Q: The target is a phosphoesterase from bacteria, possibly one domain of a longer protein, and the binder is a 65-residue minibinder. These are the two starting sequences.
Target: MVKLGIISDTHLNRVTDEFSNTIKNIFREVDLIIHAGDMTSLFVYDYLSNWNISAVRGNMDDLDLQNILPEKRIEEIEGRRIGIIHGRGSPYGLGNLVFNEFQDVDIIIFGHSHIPFYEKKGKVEMFNPGSYKGLSGQSGTVGIIEIDDSLRFEHIQVR
Starting binder: MSDEERDLIISIEKFLAFLERQSAKIARGDLRPREAIDEFLWDYWEREQRVVDAQMDVEAARRRQ

Modelled complex:
């Protein structure tokens, strides 16, 4: 069994105590952190690099990060192919947009809309962990994905 | 200057830089169809929200002092 910590749209200029405590508590036993973009600072990426991490760039990421991170990525874990992309444009139709970015994957992880989301589209599991920071007046979320003979998806409220 | 105040200044500076980049795209003739306009408007809204959130963080920090 492999446990993935899924986080996106952190929108942090610095590593706060709140953020570091959240990562240490919620992702304590994950085997890999996946960040689906909009970090936004290199400081946050450097901090998360103390764990096994797979990350993609988002539209809000600082230019130095955009030069380091790829637009999309595929991970192979326990025989599953996982596509990772941030997304773009309005949230309407975003699921179809990111679905069309990959072929022959089992899971697509994306961000951008700040909306926690799960849907099976054909054979593909579509998952958005939501926004860590949350929008004004809204709770933040992260995700957990467990991979063994089956796939399990969970959203966890943070804050 | 507090960390929250510094974050607010950074958010404003990033918003200004974003607007300058958009202006440069228009000047180059680097316009895409309606999809490109939609992406700009959503990115604009997100940048605005980061400034709003940073301002709220400053206000919350001031109340704790």
């Amino acid at each position: 069994m492999v446990k993935l910590g899924i986080i996106s749209d952190t929108h942090l200029n610095r590593v706060t105590d709140e953020f570091s405590n959240t990562i240490k508590n919620i992702f304590r036993e994950v085997d890999l952190i996946i960040h689906a973009g909009d970090m936004t600072s290199l400081f946050v990426y450097d901090y998360l690099s103390n764990w096994n991490i797979s990350a993609v760039r988002g539209n809000m990421d600082d230019l130095d990060l955009q030069n380091i991170l790829p637009e999309k990525r595929i991970e192979e874990i326990e025989g599953r192919r996982i596509g990772i992309i941030h997304g773009r444009g309005s949230p309407y139709g975003l699921g179809n947009l990111v679905f069309n970015e990959f072929q022959d994957v089992d899971i697509i992880i994306f961000g951008h809309s700040h909306i926690p989301f799960y849907e099976k589209k054909g054979k593909v599991e579509m998952f958005n962990p939501g926004s860590y920071k949350g929008l004004s007046g809204q709770s933040g979320t992260v995700g957990i994905i467990e991979i063994d003979d089956s796939l399990r998806f969970e959203h966890i409220q943070v804050r | 200057m507090s960390d929250e105040e510094r974050d607010l200044i950074i958010s404003i500076e990033k918003f200004l830089a974003f607007l300058e980049r958009q202006s440069a795209k228009i000047a180059r003739g680097d316009l895409r169809p309606r999809e490109a306009i939609d992406e700009f408007l959503w990115d604009y809204w997100e940048r605005e929200q980061r400034v709003v959130d940073a301002q709220m963080d400053v206000e919350a920090a001031r109340r704790r002092q």
What does this target do, and where does the binder sit on it?

A: Phosphoesterases cut phosphate ester bonds. The binder sits on a site built from loops. Target acids D9, D38 and D62 lie there with histidines H11, H112 and H114, while R14, R88 and K133 supply positive charge. N13, N59, M60, S90, P91 and L135 add polar and greasy surface. Two binder helices cover it: helix 1 faces N13, R14 and D62, and helix 2 runs across the rest. The structures and the binding outcomes discussed here all come from computation; none has been measured.

Q: Start with helix 2. Is R50D something I'd regret ordering, binding-wise?

A: No, it is predicted to improve binding, so R50D joins the baseline. R50 lies against the target's H11 and M60. D50 gives up M60 but keeps touching H11 and adds an H-bond to it. A likely reason is that a short acid suits the polar histidine better than a long, positively charged chain does.

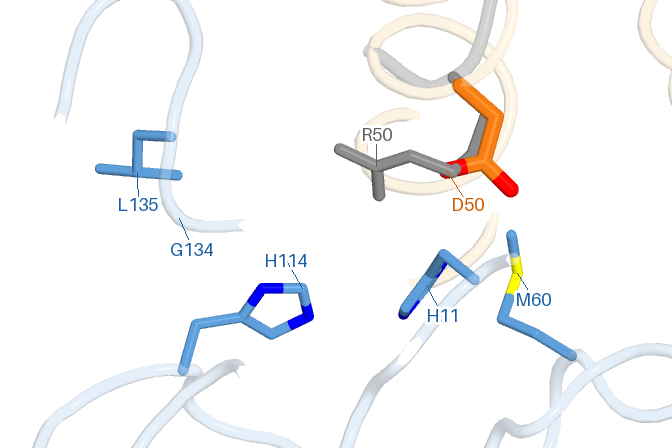
Close-up of R50D near the target's H11 and M60, with the old side chain in gray, the new one in orange and the target's residues in blue. Only one of the repeated predictions is pictured each time, with dashes for its possible hydrogen bonds; the text counts only contacts that most of the models share.

Q: Explain whether the K14P + E46P variant gains or loses affinity for the target compared with the baseline.

A: It loses a great deal of predicted affinity, and the baseline stands. In the baseline, K14 on helix 1 H-bonds to N13 and pairs with D62 in a salt bridge. E46 on helix 2 H-bonds to N59 and H114 and rests on M60, although it also sits near two target acids, D9 and D38. The model can't place the double mutant reliably, so there are no new contacts to read. Proline disrupts helices, and both sites are helical, which probably matters here. The two mutations can't be judged separately.

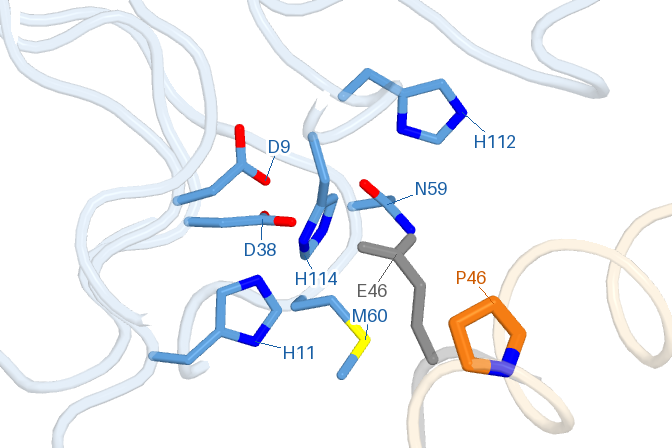
Close-up of E46P, laid onto the earlier design's pose, near the target's N59, M60 and H114.

Q: Weaker or stronger: the binder with D7E?

A: Weaker, by prediction, so D7 stays. On helix 1, D7 packs against R14 and forms a salt bridge with it. E7 keeps both and adds contact and an H-bond with N13, so locally it looks richer. Elsewhere, though, the binder's E4 loses its own salt bridge with R14. Perhaps the longer acid competes with E4 for the same arginine. A new contact between the binder's D53 and K133 doesn't make up for it.

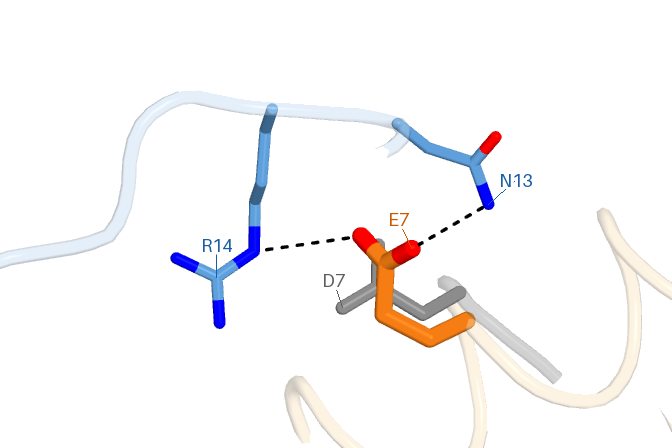
Close-up of D7E near the target's N13 and R14.

Q: Back to position 46, with a single mutation this time. Would the binder bind better or worse after E46Q?

A: Worse, according to the model, and E46 is kept. Q46 still rests on M60 and H-bonds to H114, but the H-bond to N59 is gone. Farther along helix 2, E39 loses its salt bridge with R88, and W42 trades contact with G89 for contact with H114. Glutamine is about the size of glutamate but has no charge. One might expect that to help beside D9 and D38, yet the prediction suggests the acid's H-bonds are worth more than relief from that repulsion.

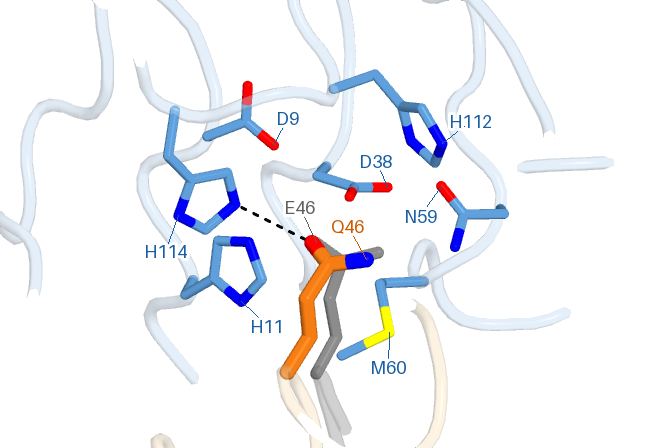
Close-up of E46Q near the target's N59, M60 and H114.

Q: Next, a pair, with one mutation on each helix. Is D3P + D43E something I'd regret ordering, binding-wise?

A: No, binding is predicted to improve, and both mutations enter the baseline. The contacts don't make the reason obvious. On helix 1, D3 packs on R14, while P3 hardly reaches it. On helix 2, D43 touches N59 and H-bonds to it; the longer E43 packs on M60 instead. E39 also loses its salt bridge with R88, and W42 its contact with G89, while D53 picks up K133. The gain belongs to the pair, since neither mutation is tested alone.

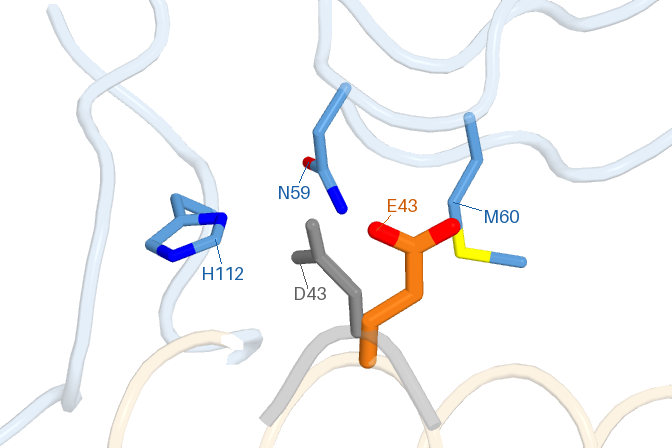
Close-up of D43E near the target's N59 and M60.

Q: Explain whether the M56A variant gains or loses affinity for the target compared with the baseline.

A: Neither; predicted affinity is about the same, and M56 stays. This helix 2 residue has no lasting contact with the target, and neither does the alanine. Trimming a side chain that isn't part of the interface would be expected to change little.

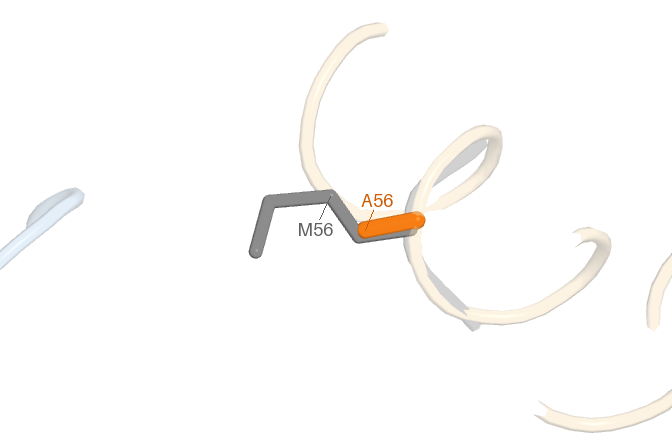
Close-up of M56A, with no target residue near enough to be drawn.

Q: Weaker or stronger: the binder with D53V?

A: Neither; the model puts it level with the baseline, which keeps D53. Near the end of helix 2, D53 packs on K133, and V53 does too. Nearby, Q49 gains an H-bond to the backbone of S136. Swapping an acid for a greasy side chain beside a lysine might look costly, but D53 only packs on K133 in the baseline, with no salt bridge to lose.

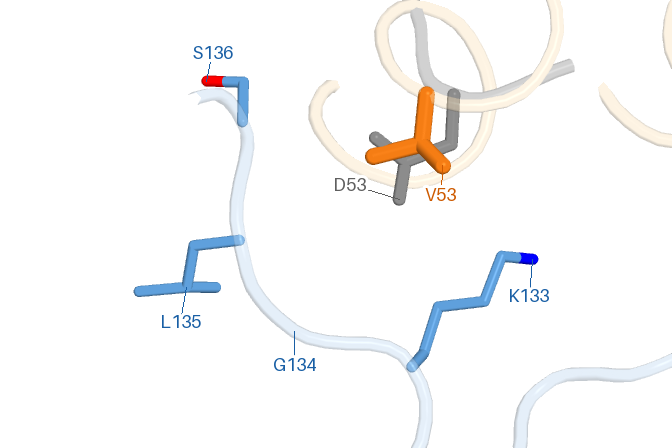
Close-up of D53V near the target's K133 and S136.

Q: Would the binder bind better or worse after E46H?

A: Much worse, by prediction, so E46 remains. H46 packs on M60 and H114 but makes neither of the H-bonds that E46 has with N59 and H114. E43 does pick up an H-bond to N59, which evidently isn't enough. The likeliest reason is that contact alone can't stand in for the acid's H-bonds.

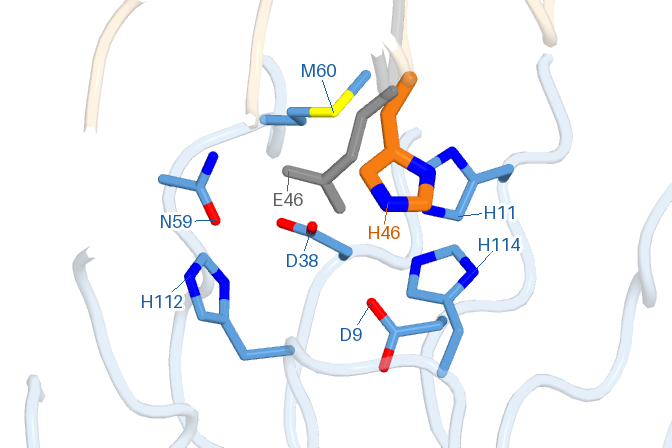
Close-up of E46H near the target's N59, M60 and H114.

Q: Is E4D something I'd regret ordering, binding-wise?

A: Not really; predicted binding is essentially unchanged, and the baseline keeps E4. On helix 1, E4 forms a salt bridge with R14, and the shorter D4 forms it too. Both carry the same negative charge, which is probably what counts here.

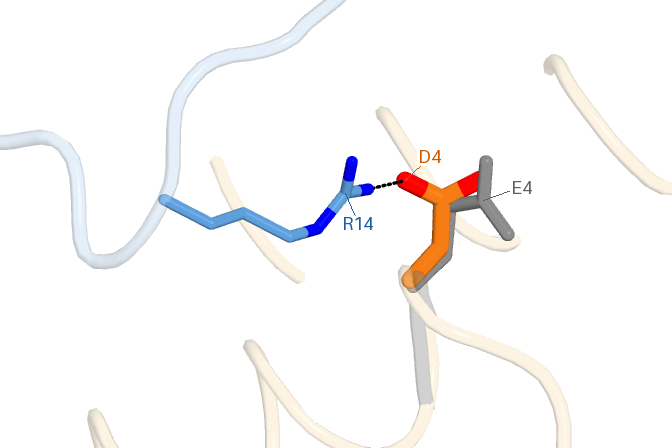
Close-up of E4D near the target's R14.

Q: Explain whether the E39K + D50N variant gains or loses affinity for the target compared with the baseline.

A: It loses predicted affinity, and neither mutation is carried forward. The listed contacts don't show why: K39 packs on G89 as E39 does, and N50 keeps D50's packing and H-bond with H11. Both swaps do remove negative charge from helix 2, and K39 brings positive charge close to R88, so charge may be the cause. Which mutation does the harm is unknown.

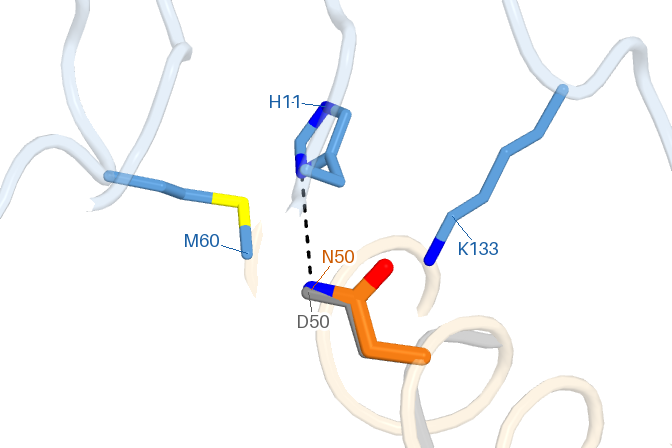
Close-up of D50N near the target's H11 and M60.

Q: Weaker or stronger: the binder with P3Q + E46S?

A: Far weaker, the model says, so P3 and E46 both stay. Q3 packs on R14, which P3 barely touches. S46 still meets M60 but loses the H-bonds to N59 and H114. Serine is probably too short to replace glutamate there. That fits the single mutations at position 46, though this pair can't prove it.

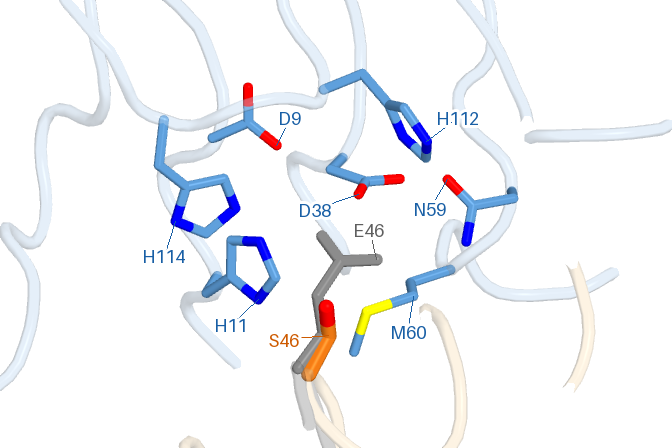
Close-up of E46S near the target's N59, M60 and H114.

Q: Now the loop between the helices. Would the binder bind better or worse after P33S?

A: Better, by prediction, and S33 joins the baseline. Neither P33 nor S33 has a steady contact with the target, so any effect must be indirect. On helix 2, E43 gains an H-bond to N59 while D53 loses K133. The loop change may shift the helix slightly, but the contacts don't settle that.

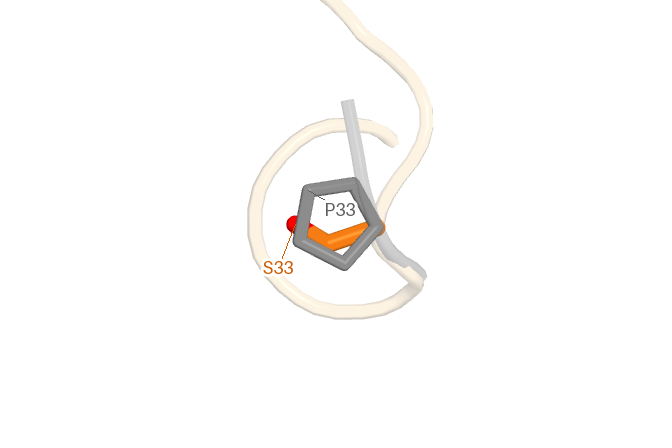
Close-up of P33S, with no target residue near enough to be drawn.

Q: Is D38A, on the binder's helix 2, something I'd regret ordering, binding-wise?

A: Not really; binding is predicted to hold steady, and the binder's D38 stays. In the starting design it H-bonds to the backbone of S90, but in the current baseline it only grazes that serine, and A38 does the same. With so little contact left, there is probably little to lose.

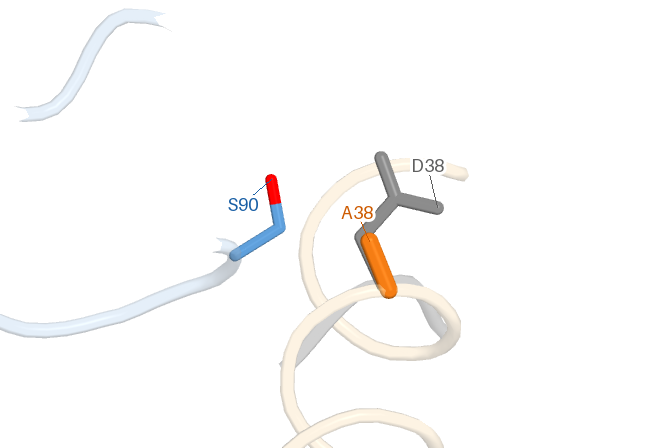
Close-up of the binder's D38A near the target's S90.

Q: Explain whether the E13R + D38A variant gains or loses affinity for the target compared with the baseline.

A: Neither; predicted affinity is conserved, and the baseline doesn't change. E13 on helix 1 has no steady contact with the target, and R13 finds none. A38 again just brushes S90. Even reversing the charge at position 13 seems to matter little, presumably because that side chain isn't part of the interface.

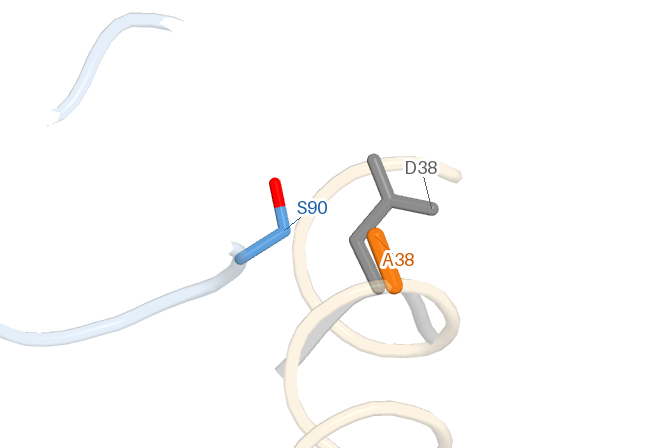
Close-up of D38A from the paired candidate, near the target's S90.

Q: Weaker or stronger: the binder with K14R?

A: Neither; the prediction is a near tie, so K14 is retained. R14 on the binder keeps the H-bond to N13 and the salt bridge with D62, and also packs on T40. D7 gains an H-bond to N13 and D53 one to S136, while P3 loses its contact with the target's own R14. Lysine and arginine are both long and positive, so either can plausibly serve D62.

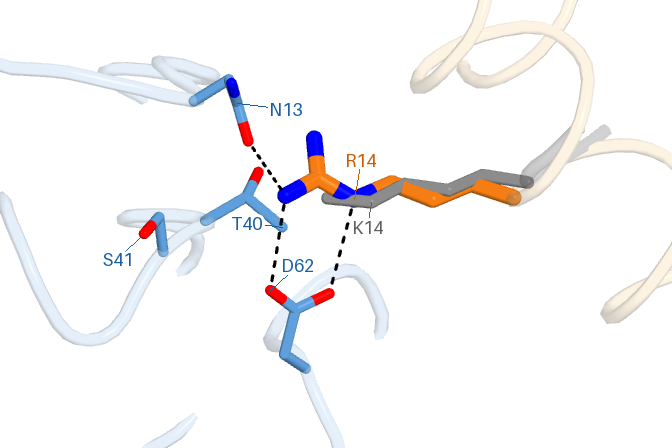
Close-up of K14R near the target's N13, T40 and D62.

Q: Would the binder bind better or worse after R47Y?

A: Neither, it should be similar, and R47 stays. On helix 2, R47 packs on M60, and so does Y47. K14 gains an H-bond to T40, while E43 loses its packing on M60. An aromatic ring and a long arginine chain can both cover a methionine, which may be why the swap is neutral.

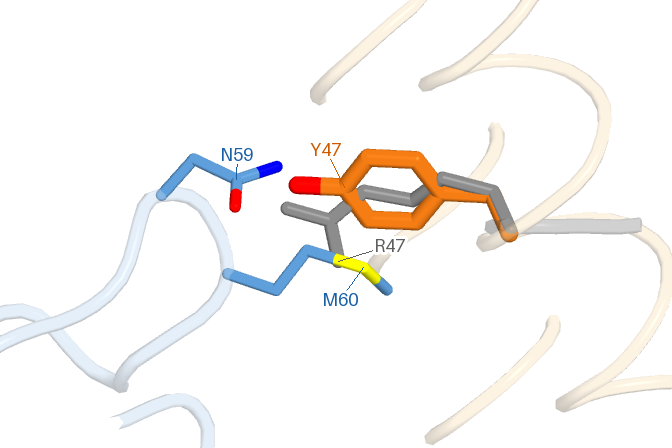
Close-up of R47Y near the target's N59 and M60.

Q: Is P3A + E46R something I'd regret ordering, binding-wise?

A: Probably; binding is predicted to get worse, and the baseline is kept. A3 barely meets R14, where P3 packs on it. R46 touches M60 and H114 and H-bonds to H114, but the H-bond to N59 is lost. Positive charge near D9 and D38 might seem attractive, yet it doesn't rescue this candidate. The two mutations' shares can't be separated.

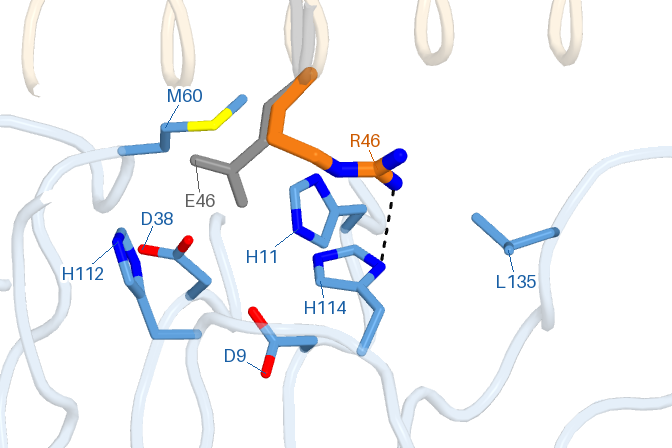
Close-up of E46R near the target's D9, D38 and H114.

Q: So which design comes out on top?

A: The baseline itself: the starting binder with R50D, D3P, D43E and P33S. It is predicted to bind far better than the start.
Best design: MSPEERDLIISIEKFLAFLERQSAKIARGDLRSREAIDEFLWEYWEREQDVVDAQMDVEAARRRQ

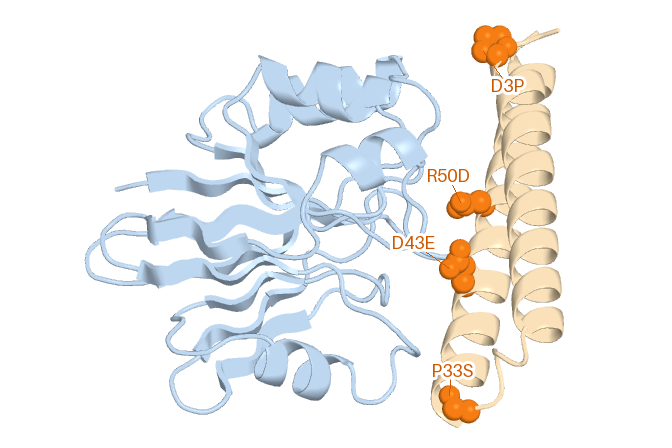
The whole final complex, with the target in pale blue, the binder in pale orange and the side chains that differ from the start shown as orange spheres.

Q: What does this target want from a binder?

A: On helix 1, the predictions favor acids facing R14: D7 rather than the longer glutamate, and either acid at position 4. Position 14 wants a long positive side chain for N13 and D62. On helix 2, position 46 is the most demanding. Glutamate is favored, H-bonding to N59 and H114; glutamine and histidine each do worse alone, and serine, arginine and proline do worse in pairs. Position 50 favors aspartate over arginine, facing H11. Glutamate at 43 reaches N59 and M60, but its benefit is tied to D3P. Position 47 needs something that covers M60, and arginine or tyrosine will do. W42, against S90, P91 and H112, and W45, on L135, look like sensible aromatic anchors, though neither is varied here.

The predictions advise against trading away E46 to ease its repulsion with D9 and D38, and against proline within the helices at the interface. They also caution against removing negative charge at 39 and 50 together. Positions 13, 38, 53 and 56 tolerate the changes tried. P33S is a reminder that a residue away from the interface can still matter, even when the contacts don't say why.